The starting design was a 70-residue minibinder that laid its first and third helices against the strands and loops of its target, a cyclophilin-like fold protein from Streptomyces.

Target sequence: MKVALRVGDTTTQATLTDNATARAFATTLPVTVEMSDMLERELYGALPEPLPVAEKNRQTDYQAGQLVYWPPGPGLAVYYKHAGPPVPAPGMVVLGTIDGGLDAFTGHDGTAKVTIDRTG

Starting design: SKRRVRFFRNFARQLLAAGIDEDEFEEIVDNIDEEPDNPYVTAISSYAEYLGMSVEELADRVLEFIRALQ

Predicted structure:
Amino acid sequence: MKVALRVGDTTTQATLTDNATARAFATTLPVTVEMSDMLERELYGALPEPLPVAEKNRQTDYQAGQLVYWPPGPGLAVYYKHAGPPVPAPGMVVLGTIDGGLDAFTGHDGTAKVTIDRTG
Amino acid sequence: SKRRVRFFRNFARQLLAAGIDEDEFEEIVDNIDEEPDNPYVTAISSYAEYLGMSVEELADRVLEFIRALQ
């Protein structure tokens, strides 16, 4: 499944991973998340409701371009750079991969609204 | 310093959005050695190490923003 991420006047696309958390996330779309920059590597913001998690799918490693769910928030993050420490244990669930245009997620000094919706 | 101030503010926003107010954050920090599996304990310890500061210093800076944003 493909989704669009809109930040300001820029829209990027992501491909969702085939897992239960990503499928549940897809049922909540469209969603707008107020995000803040963390560690100059990610945008992070709270989701209104928690998503189901299989603990075996949680991981502390990440890659630039990943859309992820962090259960304790419950939160959504967009990683645009691989820098700094790993994600705190026991980690997060990868929801998908952004196809390109990661610069859209950089340089935000305050909060940024990220709207996510299905494509087509 | 400007980068650190922005991080403290943004981390405080993250905590408040998760329902972690001043009293709960202080409790997390006070019990940091007793709850090693708490994800916020792990986060605080990891961020303090990465930033080259004590947990106490990080906590004090973040609490200033929790108070200001409440």
């Amino acid at each position: 499944m493909k989704v669009a991420l809109r930040v300001g006047d820029t829209t990027t696309q992501a491909t969702l991973t085939d897992n239960a958390t990503a499928r549940a996330f897809a049922t909540t779309l469209p969603v707008t998340v107020e995000m803040s920059d963390m560690l100059e590597r990610e945008l992070y913001g709270a989701l209104p409701e928690p998503l189901p998690v299989a603990e075996k799918n949680r991981q502390t490693d990440y890659q630039a371009g990943q859309l992820v769910y962090w259960p304790p928030g419950p939160g959504l993050a967009v990683y645009y750079k691989h820098a700094g420490p790993p994600v705190p244990a026991p980690g997060m669930v990868v929801l998908g991969t952004i196809d390109g245009g990661l610069d859209a997620f950089t340089g935000h000094d305050g909060t940024a609204k990220v709207t996510i919706d299905r494509t087509g | 310093s400007k980068r650190r101030v922005r991080f403290f503010r943004n981390f405080a926003r993250q905590l408040l959005a998760a329902g972690i107010d001043e009293d709960e954050f202080e409790e997390i920090v006070d019990n940091i050695d007793e709850e090693p599996d708490n994800p916020y304990v792990t986060a605080i310890s990891s961020y303090a190490e990465y930033l080259g500061m004590s947990v106490e210093e990080l906590a004090d800076r973040v609490l200033e923003f929790i108070r200001a944003l409440q």

On the binder's first helix, Arg3 and Arg6 formed salt bridges with the target's Glu40, Arg6 also paired with its Asp109, and Phe7 and Phe11 rested on its Met38. The third helix lay along the target's Leu39, Trp70 and several loop prolines. All structures and binding effects described here were predicted by computer, not measured in a laboratory. Each round edited the best binder so far, called the parent sequence.

Round one put alanine in place of Phe7, and predicted affinity fell sharply. The phenyl ring had covered the target's Met38 and Leu39, and without it no reliable binding arrangement emerged. A methyl group was probably too small to bury that hydrophobic patch.

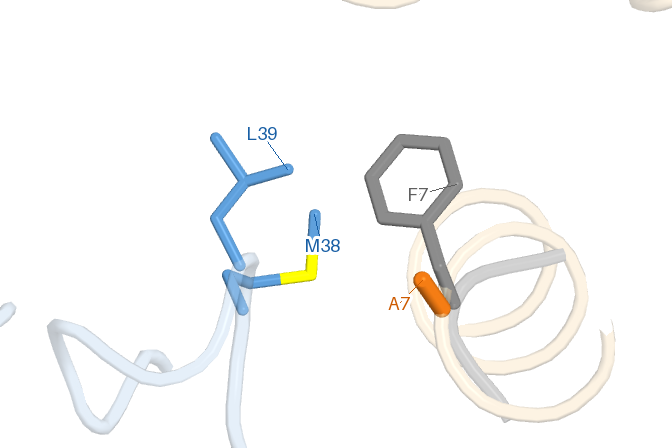
Alanine at position 7, overlaid on the earlier pose near Met38 and Leu39, with the old side chain gray, the new one orange and target residues blue. The close-ups each come from a single predicted structure, whose polar contacts are dashed; the text counts only contacts that most of the models share.

With methionine in place of Arg13 and glutamine in place of Tyr40, the round two variant was expected to bind less tightly than the parent sequence. Met13 kept contact with the target's Thr111 and added Gly110, but Gln40 lost the tyrosine's hold on the target's Trp70 and Pro72. Losing the ring was a plausible cause, though the edits were not separated.

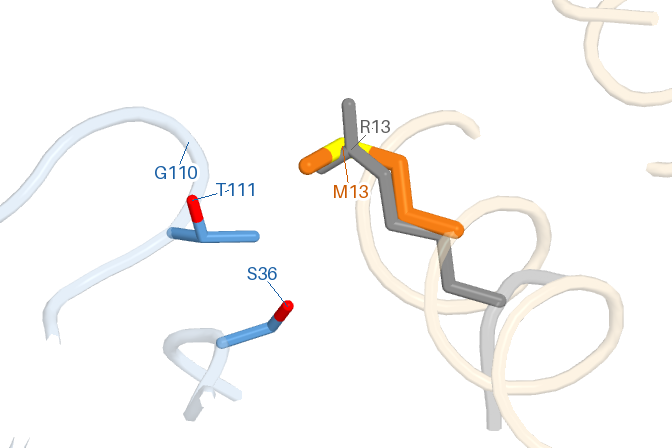
Methionine at position 13, with the target's Ser36, Gly110 and Thr111.

In round three, tyrosine in place of Arg13 kept predicted binding steady. Either side chain lay against the target's Thr111, so the charge appeared dispensable. Elsewhere, the binder's Gln14 gained hydrogen bonds while its Arg6 lost the salt bridge to the target's Glu40. The edit was not kept.

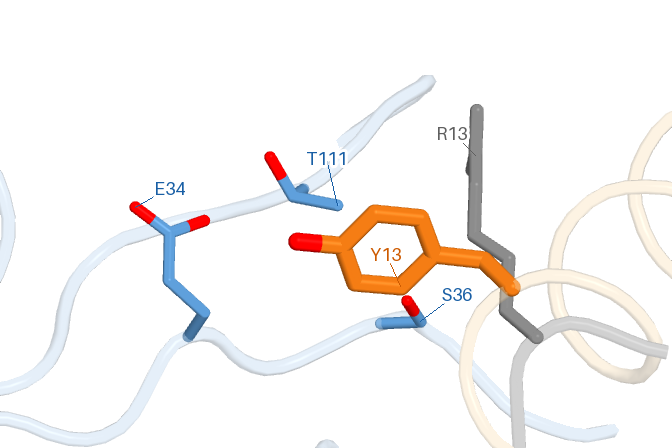
Tyrosine at position 13, with the target's Glu34, Ser36 and Thr111.

With lysine in place of Thr42, the round four binder was predicted to fall far behind the parent sequence. Threonine had sat against the target's Pro88 and Ala89. The variant could not be placed on the target with confidence, leaving no contacts to explain the loss.

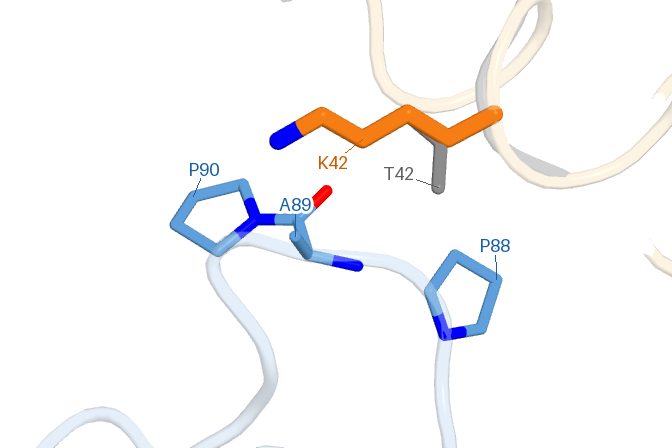
Lysine at position 42, overlaid on the earlier pose near the target's Pro88, Ala89 and Pro90.

Round five put leucine in place of Ala43, and predicted affinity rose sharply. Alanine had reached only the target's Pro88, whereas leucine also met Trp70, and the binder's Tyr47 gained contact with the target's Met38. The larger nonpolar side chain probably filled space between the two rings, shielding them from water. This variant became the parent sequence.

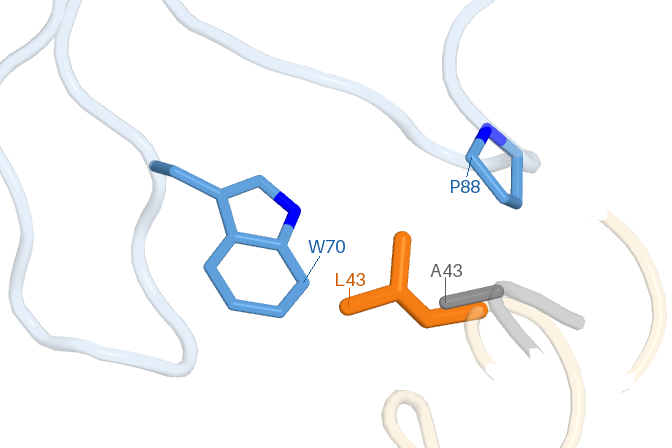
Leucine at position 43, with the target's Trp70 and Pro88.

With methionine in place of Gln14 and glycine in place of Ala17, the round six variant was expected to bind more tightly than the parent sequence. Met14 retained the contact with the target's Tyr44 and reached Trp70, aromatic surfaces that suit a flexible, nonpolar chain. Gly17 only grazed the target, while the binder's Tyr40 gained a hydrogen bond to the backbone of the target's Pro72. Neither edit could be credited alone, and both were carried forward.

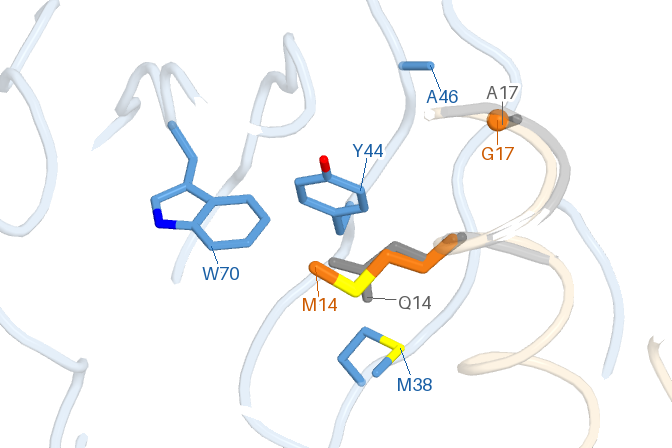
Methionine at position 14 and glycine at 17, with the target's Met38, Tyr44, Ala46 and Trp70.

In round seven, glutamine in place of Arg6 and lysine in place of Tyr50 greatly lowered predicted binding. Arginine had paired with the target's Asp109, and tyrosine had covered its Leu39, Gly84 and Pro85. The variant had no dependable modelled pose, and the loss of either the charge or the ring might have been responsible.

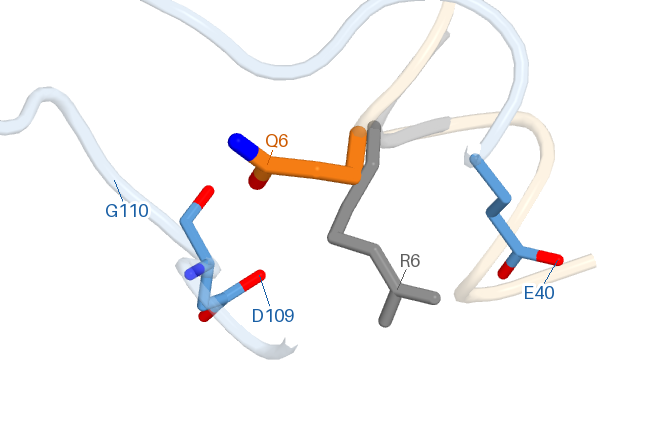
Glutamine at position 6, overlaid on the earlier pose near the target's Glu40, Asp109 and Gly110.

With leucine in place of Gly17 and phenylalanine in place of Tyr40, the round eight binder was predicted to track the parent sequence closely. Leu17 settled against the target's Ala46. Phe40 gave up the hydrogen bond but still lay on the target's Trp70 and Pro72, suggesting that the ring mattered more than the hydroxyl. The pair was not adopted.

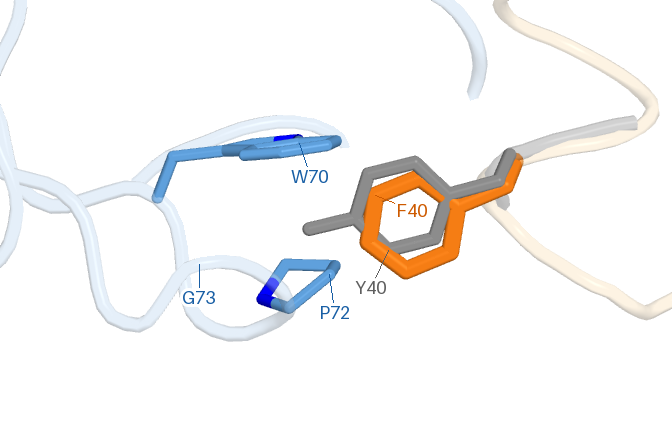
Phenylalanine at position 40, with the target's Trp70, Pro72 and Gly73.

Round nine put leucine in place of Arg4, and predicted affinity stayed about the same. Neither side chain made lasting contact with the target, and the arginine was retained.

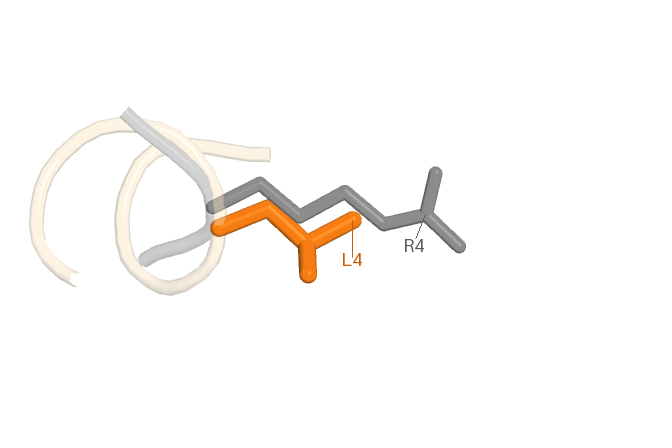
Leucine at position 4, with no target residue close enough to draw.

With isoleucine in place of both Phe7 and Ala18, the round ten variant was expected to bind far less tightly than the parent sequence. Ile7 lost the target's Met38 and Leu39, and Ile18 only brushed its Tyr44 and Gly73, where alanine had sat against Gly73. The binder's Leu43 also left the target's Trp70. This echoed round one in suggesting a need for the ring at position 7, although Ile18 may have contributed.

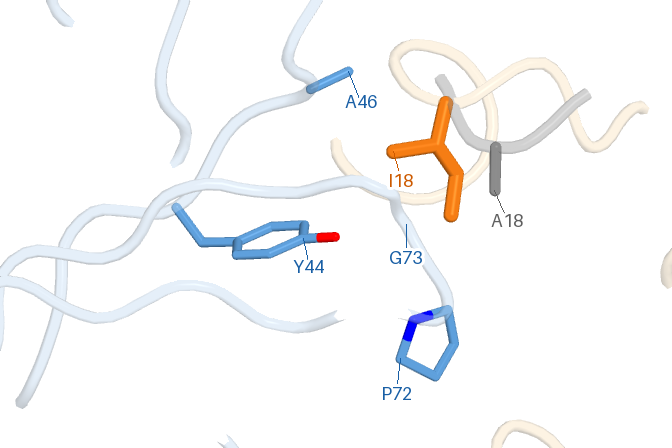
Isoleucine at position 18, with the target's Tyr44, Ala46, Pro72 and Gly73.

In round eleven, methionine in place of Tyr47 lowered predicted binding steeply. Tyrosine had spanned the target's Met38, Leu39 and Pro85, but methionine held only Leu39, and the binder's Phe7 lost Met38 too. A broad ring seemed to matter both for covering this patch and for supporting its neighbor.

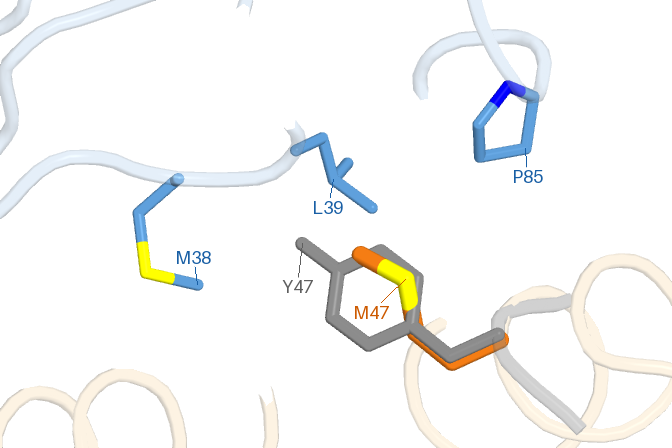
Methionine at position 47, with the target's Met38, Leu39 and Pro85.

With phenylalanine in place of Tyr40, arginine in place of Thr42 and phenylalanine in place of Leu51, the round twelve binder was predicted to outbind the parent sequence. Phe40 stayed on the target's Trp70 and Pro72, without the hydrogen bond. Arg42 lay on the target's Pro88 and hydrogen-bonded to the backbone of its Ala89, so positive charge alone was unlikely to explain the earlier lysine result. Phe51 reached the target's Leu39, which leucine had not. All three were carried forward, with their separate shares unknown.

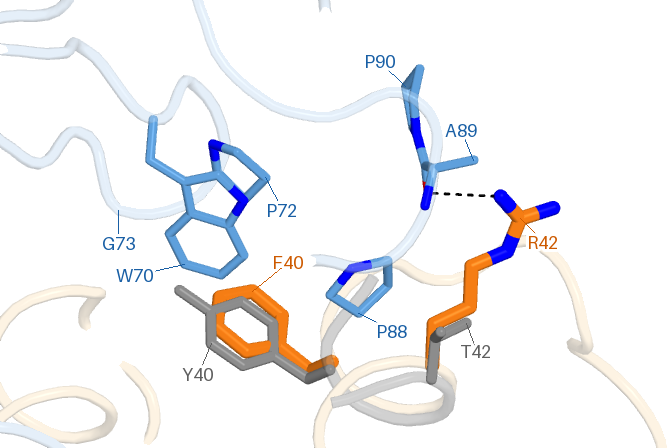
Phenylalanine at position 40 and arginine at 42, with the target's Trp70, Pro72, Pro88 and Ala89.

Round thirteen put alanine in place of Val29 and arginine in place of Ile32, and predicted affinity hardly moved. Both positions belonged to the second helix and had no stable contact with the target before or after. Neither edit was kept.

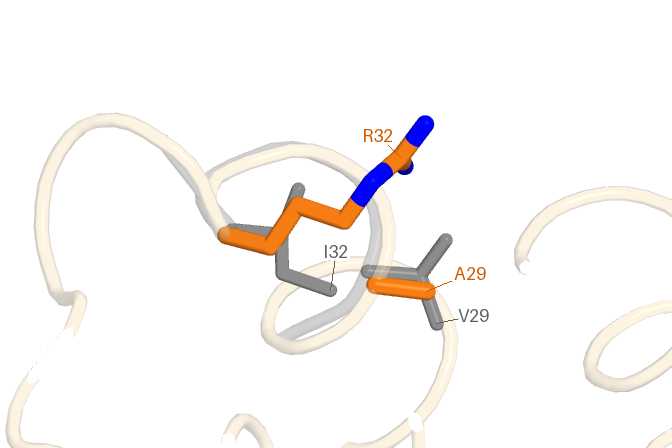
Alanine at position 29 and arginine at 32, with no target residue close enough to draw.

Leucine in place of Arg4 returned in round fourteen, and the variant was expected to bind about as well as the updated parent sequence. The position again stayed out of the interface, and the edit was dropped.

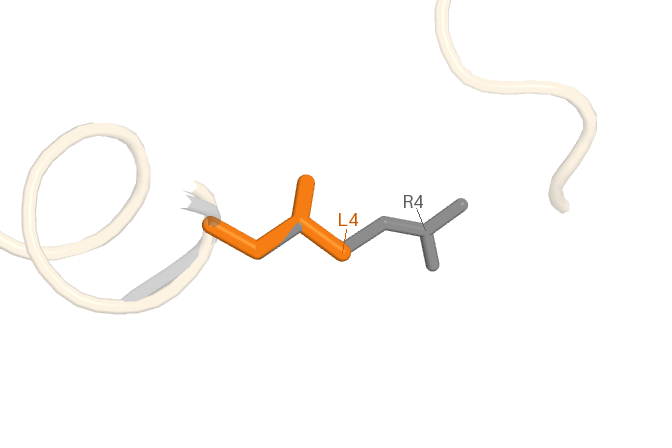
Leucine at position 4, again with no target residue near enough to show.

In round fifteen, tryptophan in place of Arg42, phenylalanine in place of Tyr50 and leucine in place of Phe51 lowered predicted binding. Trp42 lay on the target's Pro86 and Pro88 but lacked the hydrogen bond to Ala89, and Leu51 fell away from the target's Leu39. Phe50 preserved the tyrosine's contacts, making the other two edits the likelier causes.

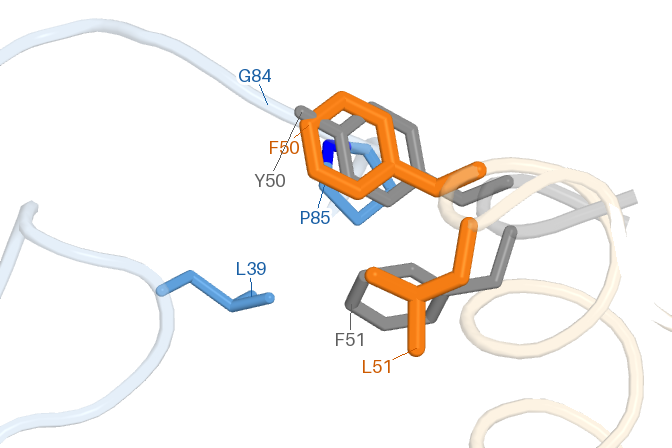
Phenylalanine at position 50 and leucine at 51, with the target's Leu39, Gly84 and Pro85.

With glycine in place of Ala18 and glutamate in place of Leu43, the round sixteen binder was predicted to underperform the parent sequence by a wide margin. Gly18 only skimmed the target's Ala46 and Gly73. Glu43 still touched the target's Trp70 but lost Pro88. Burying a carboxylate on that nonpolar surface was probably costly, though the glycine's part could not be separated.

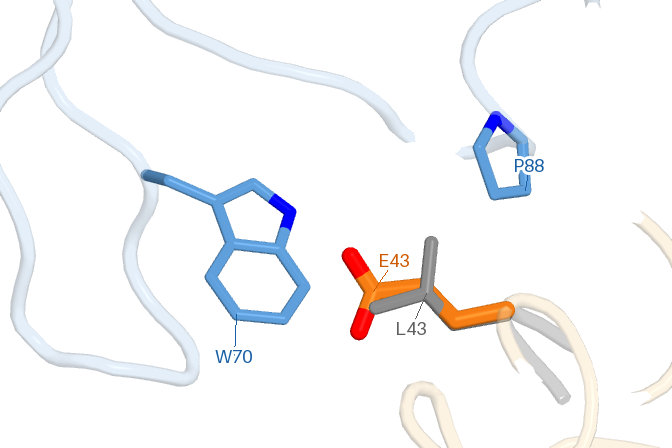
Glutamate at position 43, with the target's Trp70 and Pro88.

Round seventeen put aspartate in place of Asn10 and leucine in place of Gly17, and predicted affinity went down. Asp10 stayed against the target's Ser36 but lost the hydrogen bond to its Asp37 backbone, and the binder's Phe7 and Phe11 both left the target's Met38. Leu17 met the target's Ala46, as in round eight, where it had seemed harmless. Suspicion therefore fell on aspartate, which lacks asparagine's hydrogen-bond donor and brought a negative charge near an acidic residue.

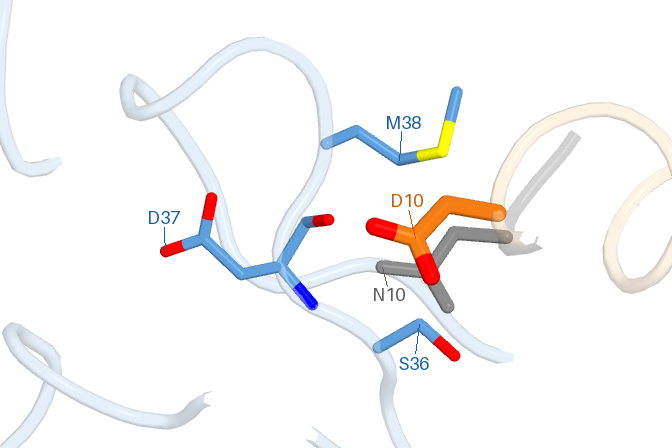
Aspartate at position 10, with the target's Ser36, Asp37 and Met38.

The best design overall came from round twelve and carried Met14, Gly17, Phe40, Arg42, Leu43 and Phe51. Its modelled interface was confident, and it was predicted to bind far more tightly than the starting design.

Final design: SKRRVRFFRNFARMLLGAGIDEDEFEEIVDNIDEEPDNPFVRLISSYAEYFGMSVEELADRVLEFIRALQ

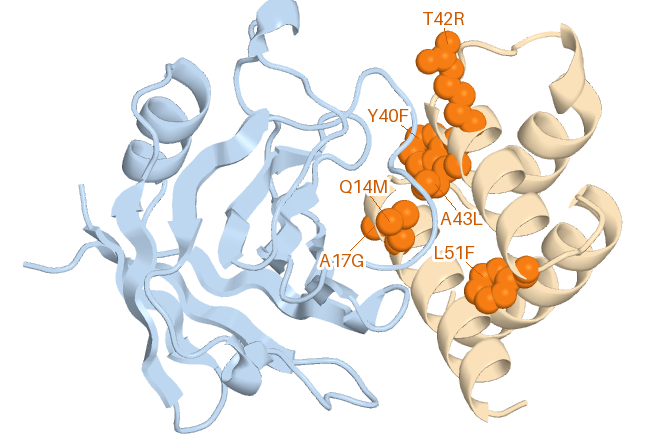
The whole final complex, with the target pale blue, the binder pale orange and side chains that differ from the start as orange spheres.

The predictions favored aromatic rings at binder positions 7 and 47 over the target's Met38 and Leu39, and leucine at 43 against its Trp70 and Pro88. Variants with several edits gave less direct support to rings at 40, 50 and 51, methionine at 14 beside the target's Tyr44, and a small alanine at 18. Around this nonpolar center, the favored design used Arg3 and Arg6 against the target's acidic residues, and Asn10 and Arg42 for hydrogen bonds to its backbone. Binder positions 4, 13, 29 and 32 appeared tolerant of change. The predictions argued against giving up the central rings, against lysine at 42 and, more tentatively, against negative charge at 10 or 43.